The target is a peptidoglycan binding-like domain-containing protein from Prauserella muralis.

Target sequence: MAPGTASAYNSYTGAAYVKDSWSTSSAEGVVNLNTNDQSGATCLWQAILWADGAWIADKGRRFYQSDIDGIFGWDSHQATRSWQNRHGLSVDGSAGKYSWARAERQLTYWSGGGDTARTYYRGKKPNGADTGRGFWLTRDSQGRWSFDEPGTGRNIYASYETSTKKSRCL

Starting minibinder sequence: QLSEYDRMDQGADFFESLPEESRASIVRLFREYRRERERNSSYSRSSFEDLLRRRWSSIRSSSISDSDLELLAALGEALLQLQ

The predicted pose of the binder on its target:
Amino acid sequence: MAPGTASAYNSYTGAAYVKDSWSTSSAEGVVNLNTNDQSGATCLWQAILWADGAWIADKGRRFYQSDIDGIFGWDSHQATRSWQNRHGLSVDGSAGKYSWARAERQLTYWSGGGDTARTYYRGKKPNGADTGRGFWLTRDSQGRWSFDEPGTGRNIYASYETSTKKSRCL
Amino acid sequence: QLSEYDRMDQGADFFESLPEESRASIVRLFREYRRERERNSSYSRSSFEDLLRRRWSSIRSSSISDSDLELLAALGEALLQLQ
Repeated sequence: MAPGTASAYNSYTGAAYVKDSWSTSSAEGVVNLNTNDQSGATCLWQAILWADGAWIADKGRRFYQSDIDGIFGWDSHQATRSWQNRHGLSVDGSAGKYSWARAERQLTYWSGGGDTARTYYRGKKPNGADTGRGFWLTRDSQGRWSFDEPGTGRNIYASYETSTKKSRCL
Repeated sequence: QLSEYDRMDQGADFFESLPEESRASIVRLFREYRRERERNSSYSRSSFEDLLRRRWSSIRSSSISDSDLELLAALGEALLQLQ
């Protein structure tokens, strides 16, 4: 990686967006404290943490809608660790290919009109029961994922590009 | 047998069912647990269960079942391990 360049891409494929299947040999790219940490991809990962009710150890609470801001900070790190722990993954606080692949198993596929299909991320407890939380996603004709931000309904592309906007999800 | 992951999650559900002031009090006890473990590595989950039991009447007027108390202690232990 060149000096001064964030990992604004999936390091396995070069894709600028969360794209196609999350569980293939191409594997989805990394979001963590130091990688793609101010991006729409981080915003998507945070929506997953919220949907699954991931616990933030230092705060003694689950991930809230208000924590979905596209900034992968310490709260996201801790919630990712608790999320990984419940799924028997390496507990490193870095959402990489194994974390994305596991999250993909909670997508419910819907048939739709047009060139894209609606998909729903259904939040689950460790025992497989629904949390009652979830959010809609769309994959466009180029395979790029976007999703409806919980609470606002605003559609957000899961770009790896570093954002400087107040809401890094944009 | 319930997995450790399920017990933590059930503990979190119980915790969230409590009034805000009770939750705030319990968060202070989670922090106390962490401090005691840092000071004394022999401070156990059982020690924390005893603390919760001793302090429960100041948290809520209703009693707590042994199973709910154990779930809170499991949550507290899990939070230590995940930090």

Every structure and every change in binding described here is a computer prediction, not a laboratory measurement.

What does D6E do in the binder's first helix? Predicted affinity stays about the same. Aspartate and the longer glutamate both rest against the target's loop residue N127, so the extra reach seems to add nothing. The starting design remains the running best.

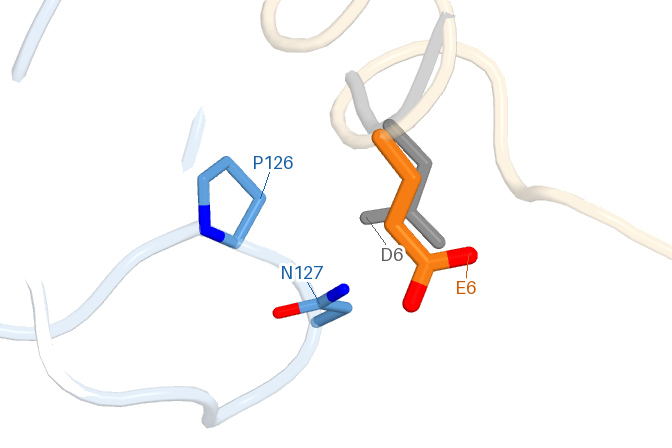
D6E beside target P126 and N127, with the old side chain gray, the new one orange and target residues blue. Here and below, any dashes link polar atoms that lie close in one sampled model; the description keeps to bonds found in a majority of the models.

What happens with D9F in helix 1 and L75M in helix 4? Predicted affinity is lower, and neither mutation is kept. Binder D9 forms a salt bridge and a backbone hydrogen bond with target R62, while binder L75 lies against target W55. Phenylalanine cannot supply that salt bridge, a plausible cost, but the variant has no reliable placement and either mutation could be responsible.

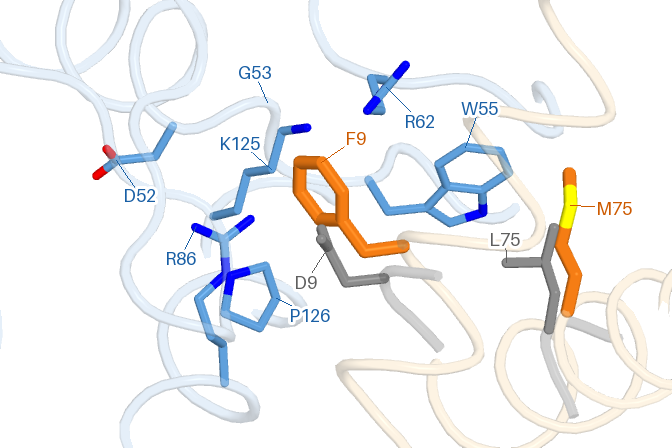
D9F and L75M with target D52, G53, W55, R62, R86, K125 and P126.

How does the binder fare with E16L in helix 1 and L82A in helix 4? It has lower predicted affinity, so the starting design stays. Binder E16 pairs with target R62, and binder L82 nestles against S82 and N85 on a target helix. The mutations remove a charge at one site and hydrophobic bulk at the other. Either could matter, and the variant's position is too uncertain to show what replaces those contacts.

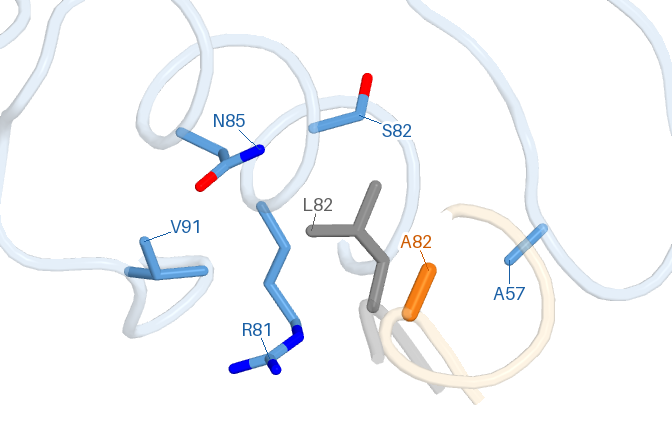
L82A, with the variant laid onto the earlier pose, near target A57, R81, S82, N85 and V91.

What follows from F15M in helix 1 and S42G in a binder loop? Predicted affinity is much higher, and this design becomes the running best. Binder F15 touches target W55, whereas M15 reaches both W55 and G60, perhaps because a flexible chain fits there more easily than a rigid ring. Binder D9 also gains a salt bridge to target K125 and binder E16 meets target R61, while binder Y5 leaves target N85 and R86. Position 42 makes no lasting contact before or after, which points toward M15, although this step does not separate the two mutations.

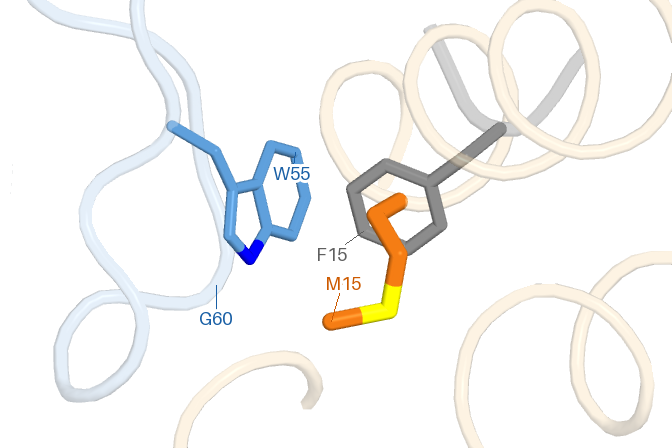
F15M beside target W55 and G60.

What about A12G in helix 1 together with L75Y in helix 4? The pair gives much lower predicted affinity and is dropped. Binder A12 sits against target W55, but glycine hardly reaches it, and binder M15 loses its contact with that ring too. Binder Y75 keeps contact with W55 and adds a hydrogen bond to the backbone of target G60. Losing alanine's methyl group may loosen both packing and helix, though the bulkier tyrosine could also contribute.

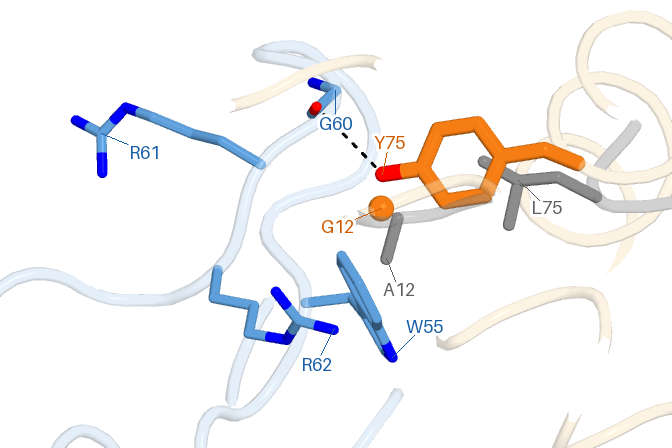
L75Y and A12G with target W55, G60, R61 and R62.

Suppose two helix 1 neighbours become amides, through M15N and E16Q? Predicted affinity is much lower, and the running best stands. Binder N15 hydrogen-bonds to the backbone of target G60 but no longer covers target W55. Binder Q16 hydrogen-bonds to target R62 without the former salt bridge, and the whole binder shifts. A short polar side chain is probably a poor substitute for methionine against a tryptophan ring.

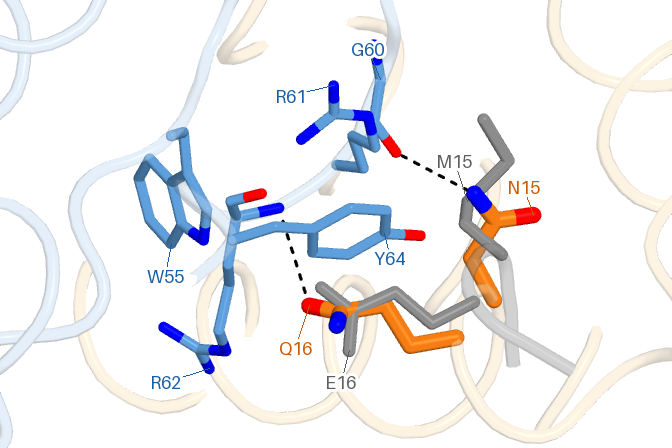
E16Q and M15N with target W55, G60, R61, R62 and Y64.

Where do Y5M in helix 1 and R23N in helix 2 lead? They lead to much lower predicted affinity, and both are discarded. Binder position 5 moves from target P126 to R86. Binder N23 hydrogen-bonds to the target backbone at G60, where R23 uses K59, and the salt bridge from binder D9 to target K125 disappears. Removing a positive charge near target R61 might be expected to help, but any benefit appears to be outweighed.

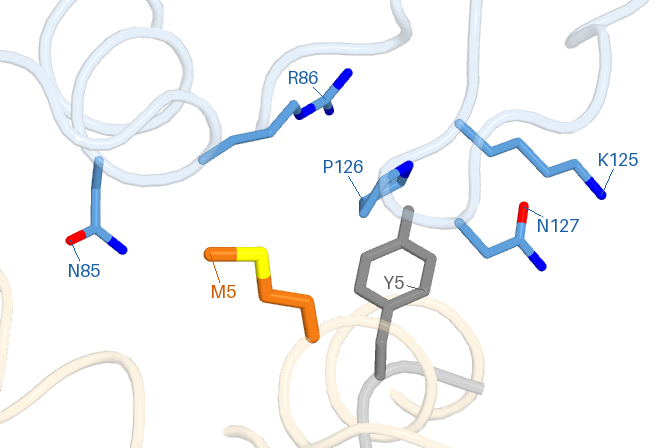
Y5M among target N85, R86, K125, P126 and N127.

What comes of A12L in helix 1 and V27Y in helix 2? Predicted affinity falls far below that of the running best, which is retained. Binder L12 touches target R62 as well as W55, and binder Y27 spreads from target D58 onto K59 and G60. Yet the binder shifts, its M15 leaves target W55, and its polar links to target K125 and N127 break. The larger side chains may gain their contacts by displacing other parts of the interface.

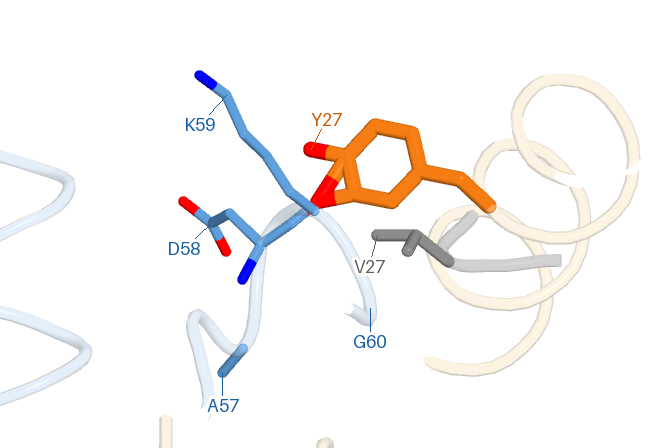
V27Y beside target A57, D58, K59 and G60.

How do M15I in helix 1 and L82F in helix 4 affect the design? They lower predicted affinity and are not carried forward. Binder I15 still meets target W55 but misses G60, while binder F82 keeps leucine's contacts and adds packing against target W55 and R81. Branched isoleucine may fit less well than methionine, or the new ring may crowd its site.

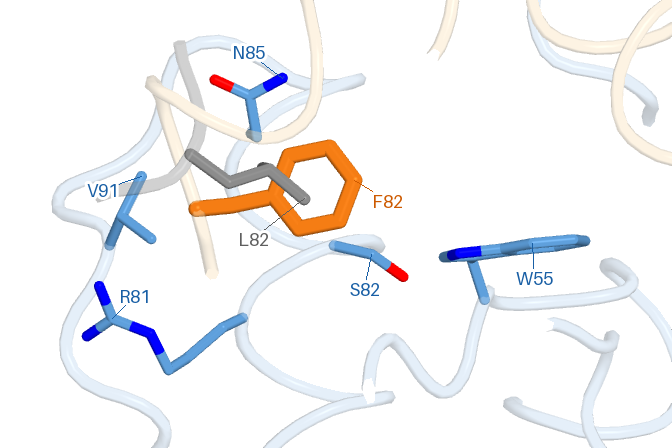
L82F with target W55, R81, S82, N85 and V91.

What is the effect of Y5S and E16Q, both in helix 1? Predicted affinity is essentially unchanged, and the running best stays. Binder S5 still touches target P126, and binder Q16 keeps the packing and backbone hydrogen bond with target R62 despite losing the salt bridge. Unless the mutations offset each other, the charge at position 16 is dispensable. That suggests M15N is the more damaging half of the earlier amide pair.

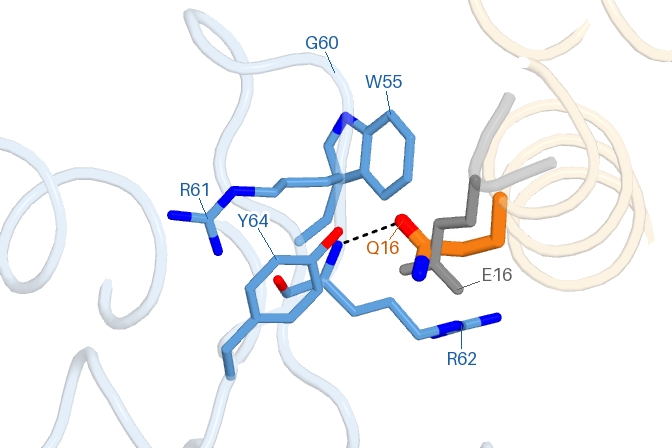
E16Q with target W55, G60, R61, R62 and Y64.

And if E16Q comes with M15Y instead? Predicted affinity is then much lower, and the pair is set aside. No dependable bound arrangement emerges, so the new contacts are unknown. Because E16Q is tolerated in the previous step, suspicion falls on tyrosine, which may be too bulky for the space binder M15 occupies beside target W55 and G60.

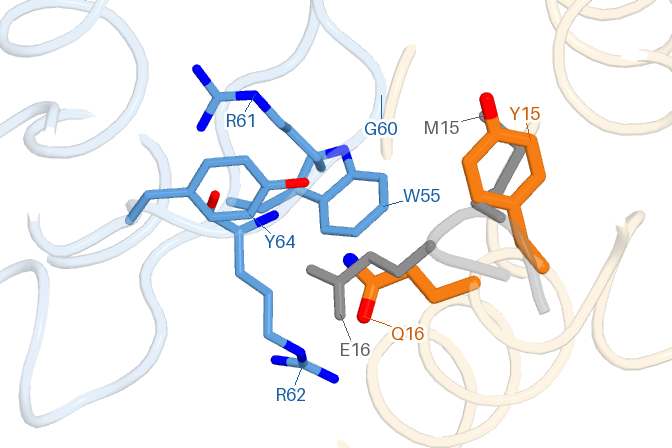
E16Q and M15Y with target W55, G60, R61, R62 and Y64.

What does Y5L do alone, near the start of helix 1? Predicted affinity is higher, and the mutation joins the running best. Binder Y5 touches target P126, while L5 touches both P126 and N127, and binder D9 now also rests against target K125. Leucine's compact hydrophobic shape may let this end of the helix settle against the target loop.

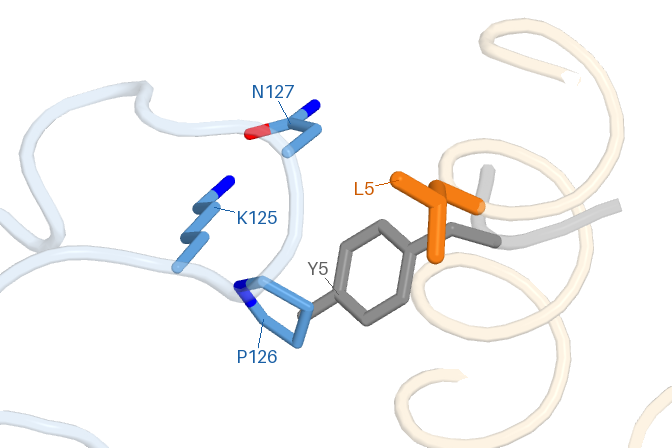
Y5L beside target K125, P126 and N127.

How does helix 1 respond to A12F and E16S? The design has much lower predicted affinity and is not kept. Binder F12 reaches target W55 and R62, but binder S16 only grazes them, giving up glutamate's packing, hydrogen bond and salt bridge with R62. Serine is probably too short to do what glutamate or glutamine does here, and a large ring in place of alanine may add strain.

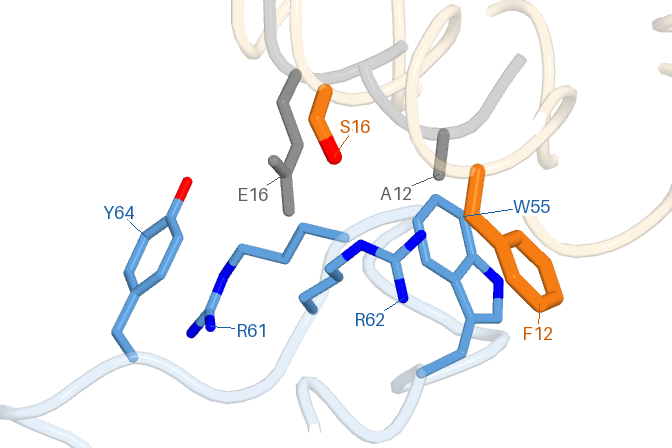
E16S and A12F with target W55, R61, R62 and Y64.

What happens with R23Y alone in helix 2? Predicted affinity is lower, so arginine stays. Binder Y23 lies against target R61, removing the close approach of two positive charges, but it gives up the hydrogen bond to the backbone of target K59. Binder L5 also leaves target P126 and N127 for R86. These changes seem to cost more than relieving the repulsion gains.

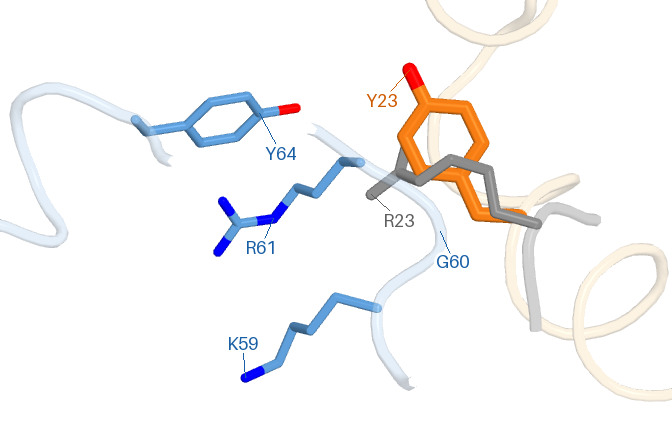
R23Y with target K59, G60, R61 and Y64.

What do L5V and D13Q do in helix 1? Together they lower predicted affinity, leaving the running best in place. Binder V5 touches target K125 and N127 but not P126. Binder D13 forms a salt bridge with target R62, which neutral Q13 scarcely reaches, and binder D9 loses its backbone hydrogen bond to the same arginine. A looser hold on R62 is a reasonable explanation, though valine may share the responsibility.

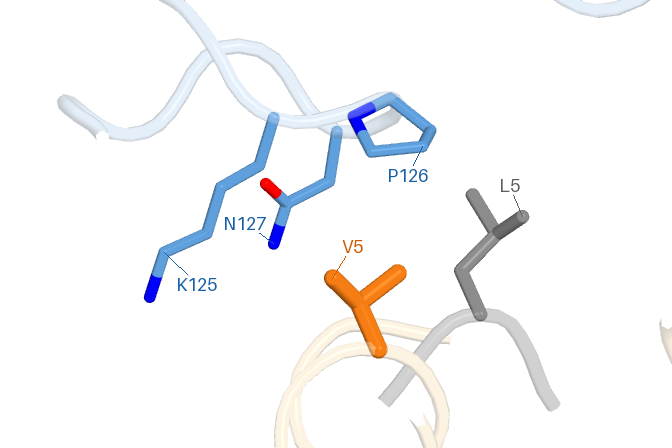
L5V beside target K125, P126 and N127.

What does E16P do within helix 1? Predicted affinity is much lower, and glutamate is retained. Proline cannot reproduce the long reach of binder E16 to target R61 and R62, and it lacks the backbone NH that helps hold a helix together. Both effects are plausible, but the variant cannot be placed reliably enough to show either.

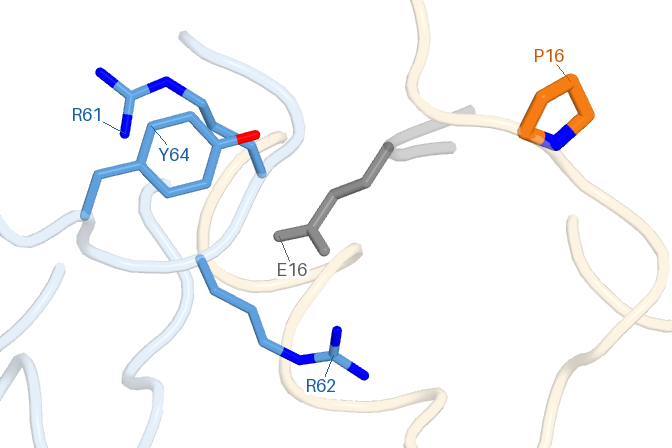
E16P, with the variant laid onto the earlier pose, near target R61, R62 and Y64.

What results from S58G in helix 3 and L79Y in helix 4? Predicted affinity is higher, and both enter the running best. Binder L79 only brushes target W55, whereas Y79 lies against target A57 and D58 and hydrogen-bonds to D58. The backbone of binder Q81 also gains a hydrogen bond to target R81, while binder L5 trades target N127 for R86. Tyrosine's ring and hydroxyl seem suited to this partly polar patch. Binder position 58 has no persistent target contact, but an indirect contribution cannot be excluded.

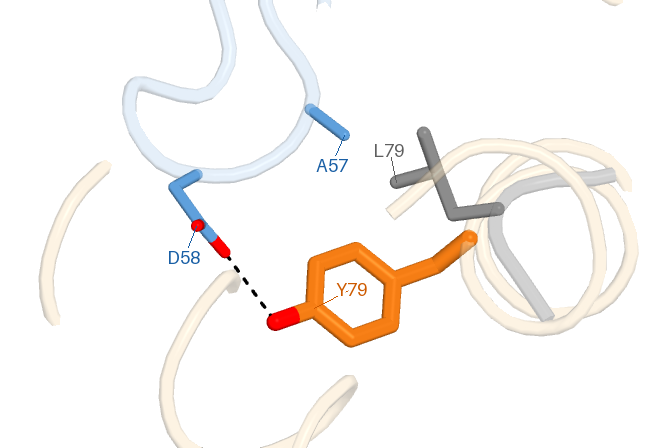
L79Y, with the old binder laid onto the new pose, beside target A57 and D58.

This design is the best overall. It carries Y5L, F15M, S42G, S58G and L79Y, its interface is confidently modelled, and its predicted affinity is much higher than at the start.

Final sequence: QLSELDRMDQGADFMESLPEESRASIVRLFREYRRERERNSGYSRSSFEDLLRRRWSGIRSSSISDSDLELLAALGEAYLQLQ

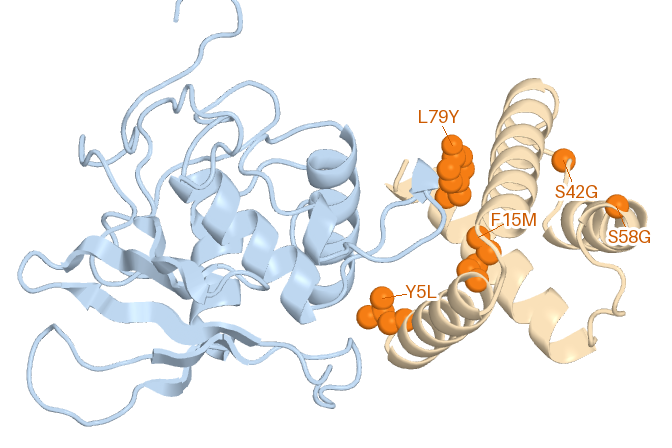
The final complex, with the target pale blue, the binder pale orange and side chains that differ from the start as orange spheres.

The predictions favor a binder that covers target W55 with modestly sized nonpolar side chains: alanine at 12, methionine at 15 and leucine at 75. Beside that patch, they favor binder D9, D13 and E16 around target R62, with length and hydrogen bonding apparently mattering more than charge at position 16. At the edges, the favored design sets L5 against target R86 and P126, L82 against target S82 and N85, and V27, R31 and Y79 around target D58.

On the binder, the predictions argue against proline at 16 and tyrosine at 23. With less certainty, because the mutations come in pairs, they also disfavor removing the acids at 9 and 13, putting glycine or a bulky residue at 12, shortening 16 to serine, and using an aromatic, branched or short polar residue at 15. Added contacts alone do not ensure higher predicted affinity, especially when the fit around target W55 and R62 is disturbed.